# Side-chain replacements in a minibinder against a Citrus Rx N-terminal domain-containing protein

The surface covered by the binder was a largely helical face of an Rx N-terminal domain-containing protein from Citrus, where nonpolar side chains lay among several acidic ones. The 68-residue minibinder met this face with two helices. Structures and outcomes alike were computed rather than measured, so experiments might show different effects on binding.

Target sequence: MESSSVSSDDKSPWPEQIDLGIRNRVSGLNFCFEELDERLTQLMAKTEWLKDEAVAKASVLEISFLRLNLEDAKQRMNAILIENKDGGCKKEDGTHVIKKLKELIIEVFEIKCSIDLGLKVFTAIEGLEKGKEESEKGVQEFLKKDGDVMERLLGKLALNSSSGDDIDDEAVSDSELFLATLTD

Starting binder sequence: MLRLDEERKEKRESRFKEYAEIIEFLELLIEELSDDDDDDDSRRRIEIFEIMKPYYENRMKFLERLLK

Modelled complex:
């Protein structure tokens, strides 16, 4: 057991709350990266079953684009953490790191919303190819909900507010809820 | 720090334009199918393109918020 040698107090020049805040946000981002990688892999596999060749090709290109966005977000997280190591001035750098992680979390949330919207669009297209009733309703409902959630997250970041309360619980996915709590 | 922010802004502006071009292309395809064809296959393709547009429009709205 190495808890005595790896205690956060021993290795961090920051207050315990700041260090925990950084670690929690990195953990949350990594959880979301893993979940979104899996969703993109599932989406890509499903495009192989689409009958319309042009639609399948467009879907593959967009999914590939979203994967590049996700990989860029991973690289930015690492860059934020490395930037913290270069400062030498460690006291204020901790709050700066948290601010940058909050901004990145909002962008990762946007990528997640794009992937989830893509899932809704793909499902609607698949139904149309099979002659089933239109499921455009699900796409429109998602678009309304996603916009509301994103505006709340951007508002929290812009205010940099200490209030940090008030999370709407209506039909929010686990990743979405987790990310929203980390922006505080 | 400003240099990285400017690079991100430039990428977002370029992506915004790319999505706008995709939407214009989809609108042209829908118009062509609407003008020339009445069969079920053409109607189905129009519906698919109409569903694709909201995806790209949503991406543009998000980028627009970030560019402000």
């Amino acid at each position: 057991m190495e808890s005595s040698s790896v205690s956060s107090d021993d290795k961090s020049p920051w207050p315990e709350q700041i260090d925990l805040g950084i670690r929690n946000r990195v953990s949350g981002l990594n959880f979301c990266f893993e979940e979104l990688d899996e969703r993109l892999t599932q989406l890509m596999a499903k495009t192989e079953w689409l009958k319309d060749e042009a639609v399948a090709k467009a879907s593959v290109l967009e999914i590939s684009f979203l994967r590049l966005n996700l990989e860029d977000a991973k690289q930015r997280m690492n860059a934020i953490l490395i930037e913290n190591k270069d400062g030498g001035c460690k006291k204020e750098d901790g709050t700066h790191v948290i601010k940058k992680l909050k901004e990145l979390i909002i962008e990762v949330f946007e990528i997640k919303c794009s992937i989830d919207l893509g899932l809704k669009v793909f499902t609607a297209i698949e139904g149309l190819e099979k002659g089933k009733e239109e499921s455009e309703k699900g796409v429109q409902e998602f678009l309304k909900k996603d916009g509301d959630v994103m505006e709340r997250l951007l508002g929290k970041l812009a205010l940099n507010s200490s209030s940090g309360d008030d999370i709407d619980d209506e039909a929010v996915s686990d990743s979405e809820l987790f990310l929203a709590t980390l922006t505080d | 720090m400003l240099r990285l922010d400017e690079e991100r802004k430039e990428k977002r502006e370029s992506r915004f334009k790319e999505y706008a071009e995709i939407i214009e292309f989809l609108e042209l395809l829908i118009e062509e199918l609407s003008d020339d064809d009445d069969d079920d296959d053409s109607r189905r393709r129009i519906e698919i393109f109409e569903i694709m547009k909201p995806y790209y429009e949503n991406r543009m709205k998000f980028l627009e918020r970030l560019l402000k």

Each round was compared with the working design, the best sequence up to that point.

## Round 1: R44E and E47D

Together, R44E and E47D had a strongly negative predicted effect and were dropped. Binder Arg44 and Glu47, in helix 2, had both rested against target Leu128, with the arginine also hydrogen bonding to its backbone. The variant could not be placed reliably on the target. Shorter side chains and a charge reversal may have disrupted these contacts, but the replacements could not be judged separately.

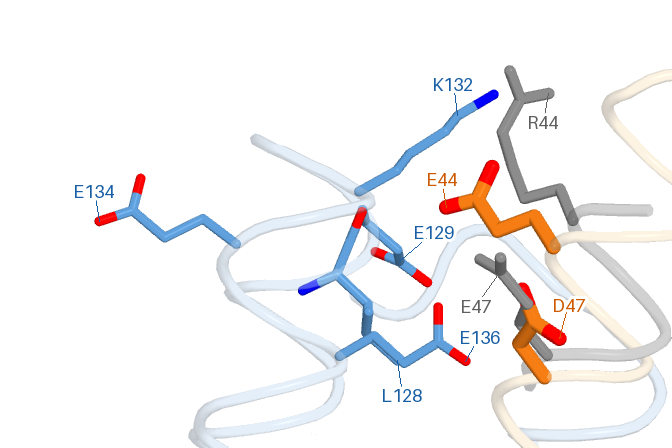
R44E and E47D, with old side chains in gray, new ones in orange, and target residues including Leu128 and Glu129 in blue. Here and below, any dashes link polar atoms that lie close in one sampled model; the text counts only contacts that most of the models share.

## Round 2: R59S

The predicted effect of R59S was strongly negative, so the starting design stayed. In helix 2, binder Arg59 had formed a salt bridge with target Glu110 and a hydrogen bond with target Ser114. With serine, no dependable binding arrangement emerged, suggesting that this acidic area needed arginine's reach or charge.

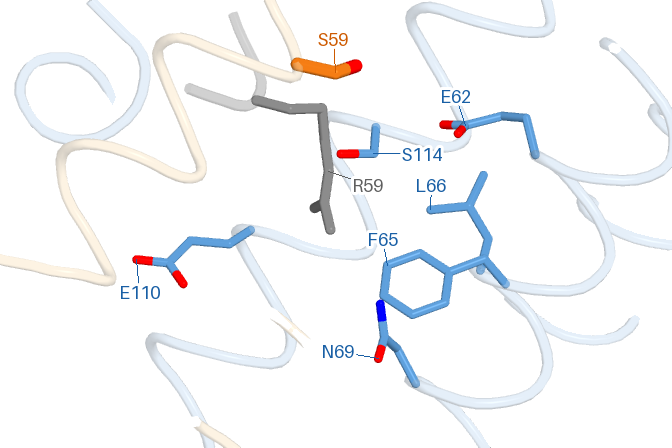
R59S with target Glu62, Glu110 and Ser114.

## Round 3: R44W

R44W was discarded after a large negative predicted effect. The binder's placement became uncertain, leaving no contacts to compare with those of its Arg44. Tryptophan offers ample nonpolar surface, so bulk alone apparently could not replace a flexible, positively charged hydrogen-bond donor beside target Leu128.

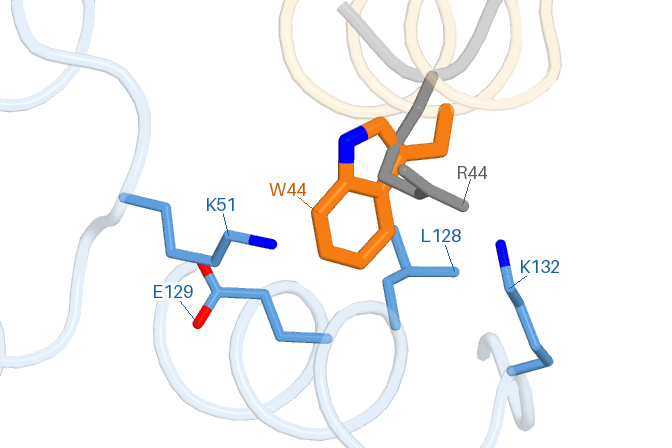
R44W with target Lys51, Leu128, Glu129 and Lys132.

## Round 4: R8H and Y55F

Combining R8H with Y55F gave a strongly negative predicted effect, and neither was kept. Binder Arg8, in helix 1, had touched the similarly charged target Arg76. Binder Tyr55, in helix 2, had hydrogen bonded to target Glu62 while lying against target Ser114, Leu117 and Gly118. The variant's position on the target was unresolved. Loss of the tyrosine hydroxyl was a plausible cause, although the histidine may have contributed.

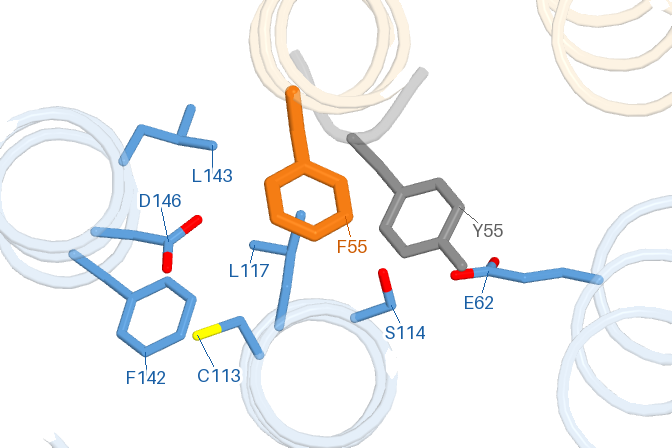
Y55F with target Glu62, Ser114 and Leu117.

## Round 5: N58Y

N58Y had a positive predicted effect and entered the working design. Binder Asn58, in helix 2, had contacted target Leu117 and Leu143; tyrosine kept these partners and also reached target Cys113 and Phe142. The larger ring probably filled this mostly nonpolar patch more completely. Elsewhere, binder Ile51 gained contact with target Glu136, and binder Pro54 with target Leu143.

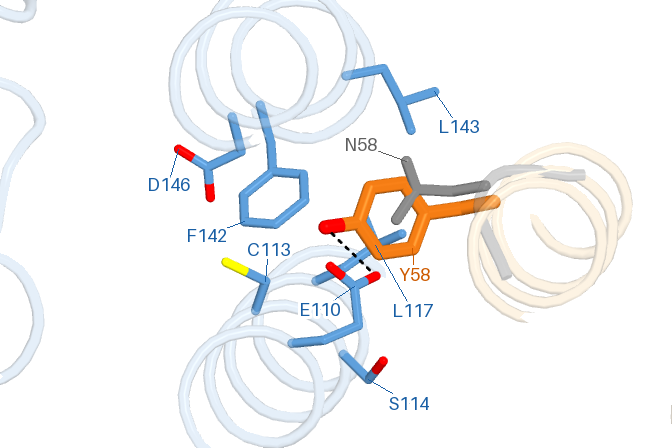
N58Y with target Cys113, Leu117, Phe142 and Leu143.

## Round 6: R15Q

For R15Q the predicted effect was negative, and binder Arg15 remained in helix 1. Glutamine preserved the contact with target Phe65 and added a hydrogen bond to target Asn69, while binder Arg12 gained polar contacts with target Asn69 and Asp72. However, binder Ile51 lost touch with target Ala124 and Leu128. These mixed changes did not clearly explain the result.

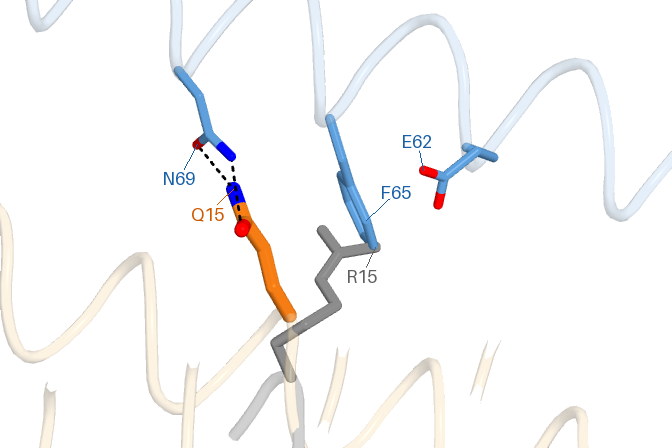
R15Q with target Glu62, Phe65 and Asn69.

## Round 7: R59N

R59N produced a negative predicted effect and was set aside. In the working design, binder Arg59 formed a salt bridge with target Glu62 and a hydrogen bond with target Ser114. Asparagine hydrogen bonded to both but carried no charge, and the salt bridge from binder Arg65 to target Glu151 also disappeared. As with serine, a short neutral side chain seemed a poor substitute.

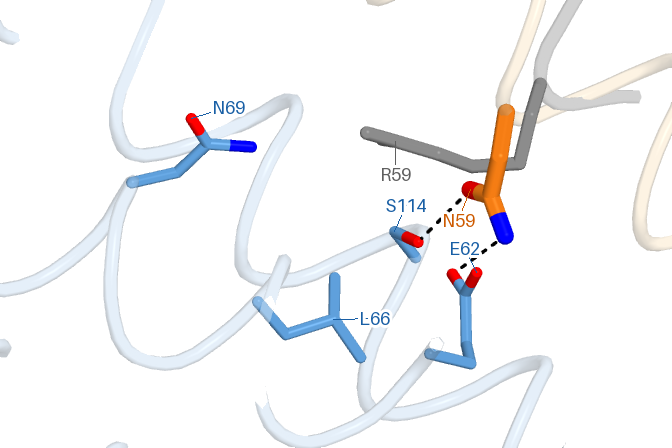
R59N with target Glu62, Leu66, Asn69 and Ser114.

## Round 8: Y55F and R65M

The predicted effect of Y55F with R65M was strongly negative, leaving the working design unchanged. Binder Phe55 still lay against target Glu62, Leu117 and Gly118, but lacked the hydrogen bond to Glu62 and the contact with target Ser114. Near the end of helix 2, binder Met65 touched target Glu151 and Leu154 without arginine's salt bridge to Glu151. Either polar loss could have mattered.

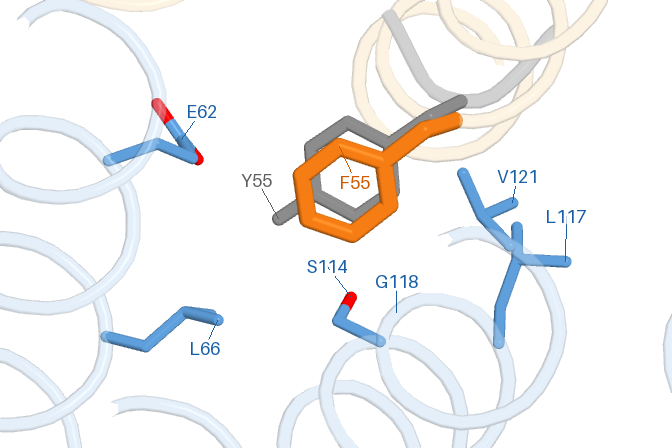
Y55F with target Glu62, Ser114, Leu117 and Gly118.

## Round 9: I51F and F62Y

I51F and F62Y, both in helix 2, were jointly negative in predicted effect and were not retained. Compared with isoleucine, binder Phe51 gave up target Val121 and reached target Ser135. Binder Tyr62 kept the contact with target Glu110 and added target Leu154, while binder Pro54 parted from target Leu143. The larger side chains may have shifted the helix, but neither was tested alone.

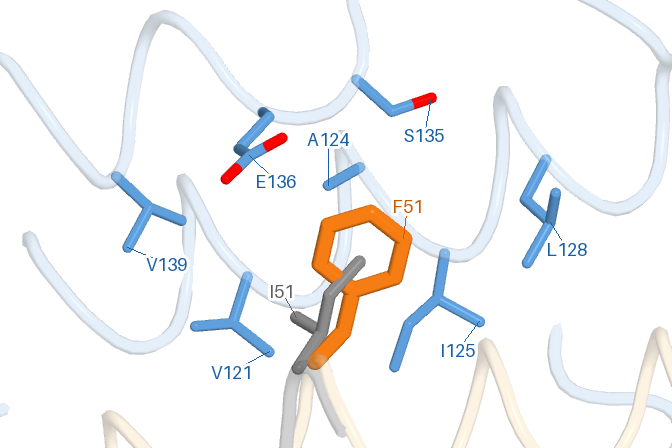
I51F with target Val121, Ala124, Leu128, Ser135 and Glu136.

## Round 10: R59N and K61R

Pairing R59N with K61R had a large negative predicted effect, and the pair was rejected. Binder Asn59 kept the hydrogen bond to target Ser114 but lost the salt bridge to target Glu62. Binder Lys61, also in helix 2, had only grazed target Glu151, and arginine there found no lasting partner. The drop exceeded that for R59N alone, suggesting that K61R added harm in this combination, for reasons the contacts left unclear.

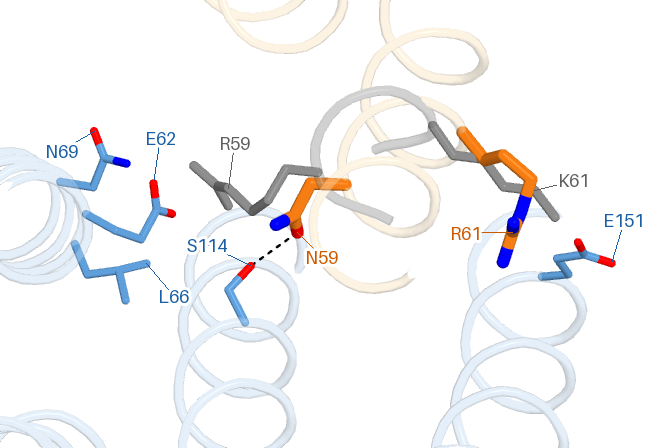
R59N and K61R with target Glu62, Ser114 and Glu151.

## Round 11: R8Q

R8Q was essentially neutral in predicted effect and was not adopted. Glutamine removed the binder's positive charge at this position beside target Arg76, but also most of the contact. Binder Arg15 gained a salt bridge with target Glu62. Better electrostatics may have been offset by lost packing.

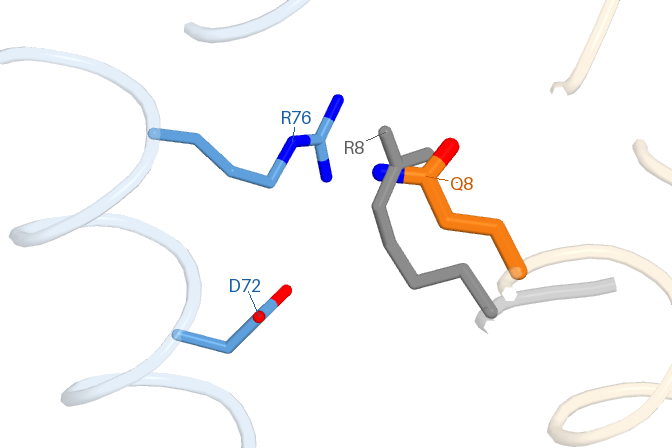
R8Q with target Asp72 and Arg76.

## Round 12: I48F

A strongly negative predicted effect followed I48F, so isoleucine stayed. Binder Ile48, in helix 2, had nestled against target Ile125 and Leu128, whereas the variant had no trustworthy placement. Both side chains are nonpolar, so the size or shape of the ring was the likely problem.

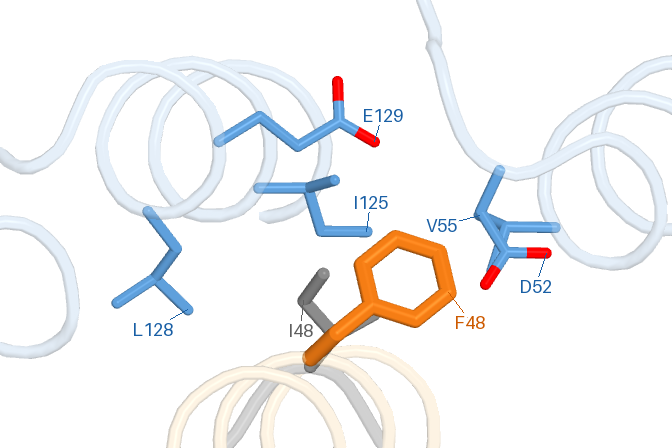
I48F, with the variant laid onto the earlier design's pose, beside target Val55, Ile125 and Leu128.

## Round 13: Y58R

With Y58R the predicted effect was positive, and arginine replaced tyrosine in the working design. Binder Arg58 kept the contact with target Cys113 and traded the ring's other nonpolar contacts for salt bridges to target Glu110 and Asp146 and a hydrogen bond to target Ser114. The progression from asparagine to tyrosine to arginine suggested that reach helped here, and that a charged tip suited the neighboring acids better still.

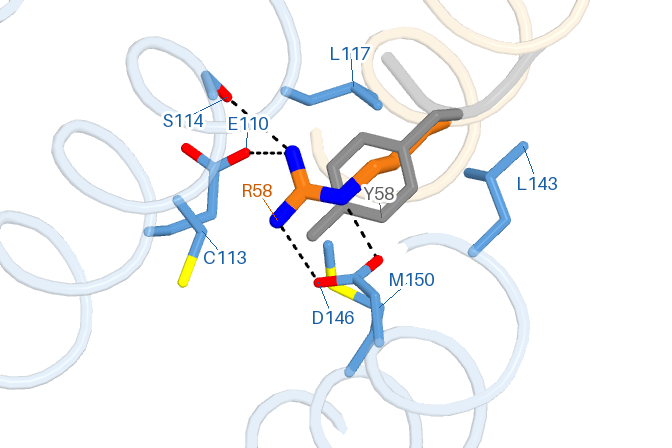
Y58R with target Glu110, Cys113, Ser114 and Asp146.

## Round 14: R45N

R45N had a strongly negative predicted effect and went no further. Binder Arg45, in helix 2, had formed a salt bridge with Asp52 in a target loop. With the shorter, uncharged asparagine, the complex could not be modelled with confidence, implying that this charge pair helped to position the helix.

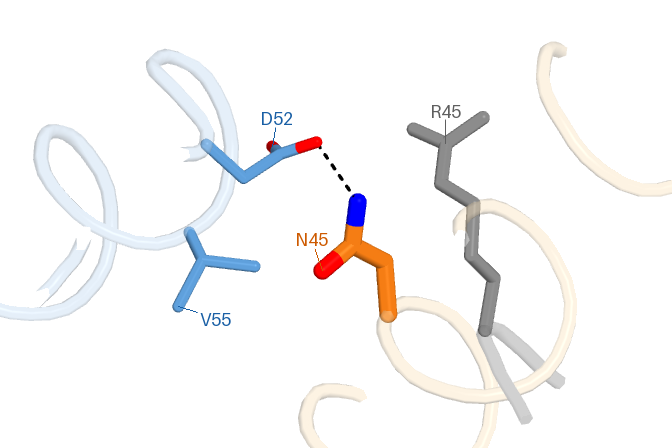
R45N with target Asp52 and Val55.

## Round 15: L26F and R65K

The joint predicted effect of L26F and R65K was positive, and both were carried forward. Binder Leu26, in helix 1, had made no persistent contact, whereas phenylalanine lay across target Ala54, Val55 and Ala58. Binder Phe25 also reached target Ala54, and binder Tyr56 hydrogen bonded to the backbone of target Ala58. Binder Lys65 preserved arginine's salt bridge with target Glu151 and its contact with target Leu154. The added nonpolar packing offered a plausible explanation, but neither replacement could be credited alone.

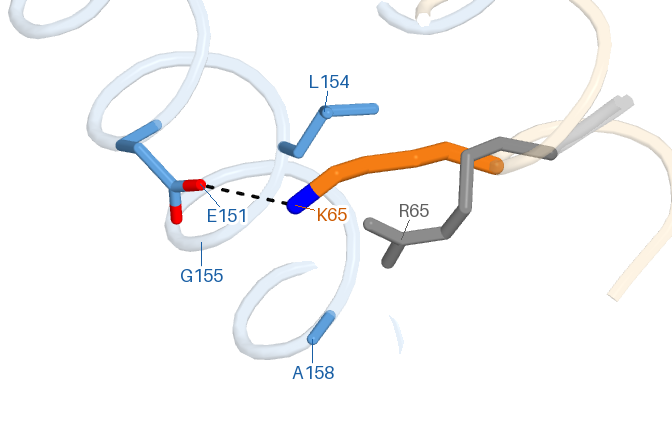
R65K with target Glu151 and Leu154.

## Round 16: K11M

The predicted effect of K11M was negligible, and the lysine in binder helix 1 was retained. Neither side chain engaged the target consistently, which probably explained the indifference. A new salt bridge from binder Arg8 to target Asp72 and a hydrogen bond from binder Arg15 to target Asn69 brought no evident benefit.

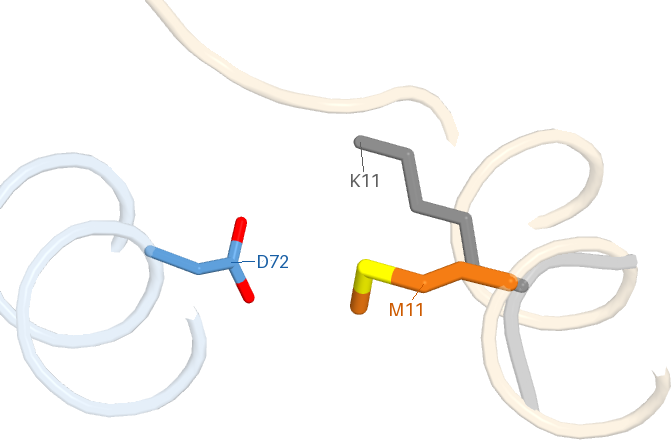
K11M with target Asp72.

## The final design

The best design overall came from round 15. It differed from the start by L26F, N58R and R65K, with a strongly positive cumulative predicted effect and a confidently modelled interface.

Final binder sequence: MLRLDEERKEKRESRFKEYAEIIEFFELLIEELSDDDDDDDSRRRIEIFEIMKPYYERRMKFLEKLLK

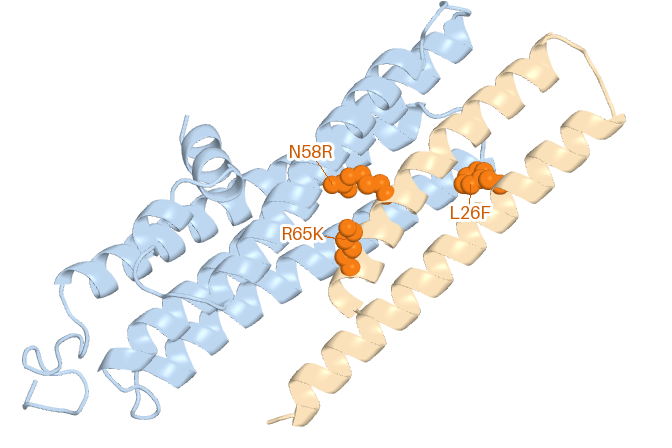
The whole final complex, with the target in pale blue, the binder in pale orange, and side chains that differ from the start as orange spheres.

## What the predictions favored

The predictions favored a binder whose second helix presented positive charges to the target's acids. Binder Arg45 paired with target Asp52, binder Arg58 with target Glu110 and Asp146, and binder Arg59 with target Glu62 and Glu110. Either lysine or arginine at binder position 65 reached target Glu151, and arginine was preferred at binder position 44, beside target Leu128.

Among these charges, the favored binder kept Ile48 and Ile51 against the target's nonpolar stretch from Val121 to Leu128, Tyr55 with its hydroxyl at target Glu62, and Phe62 against target Met150 and Leu154. Its Phe26 covered target Ala54, Val55 and Ala58. Apart from Ile48, the evidence for these positions came from paired replacements. In binder helix 1, arginine was preferred to glutamine at position 15, while R8Q and K11M were tolerated.

The predictions argued against short neutral side chains at binder positions 45 and 59, aromatic rings at 44 and 48, and combinations that removed the hydroxyl of binder Tyr55.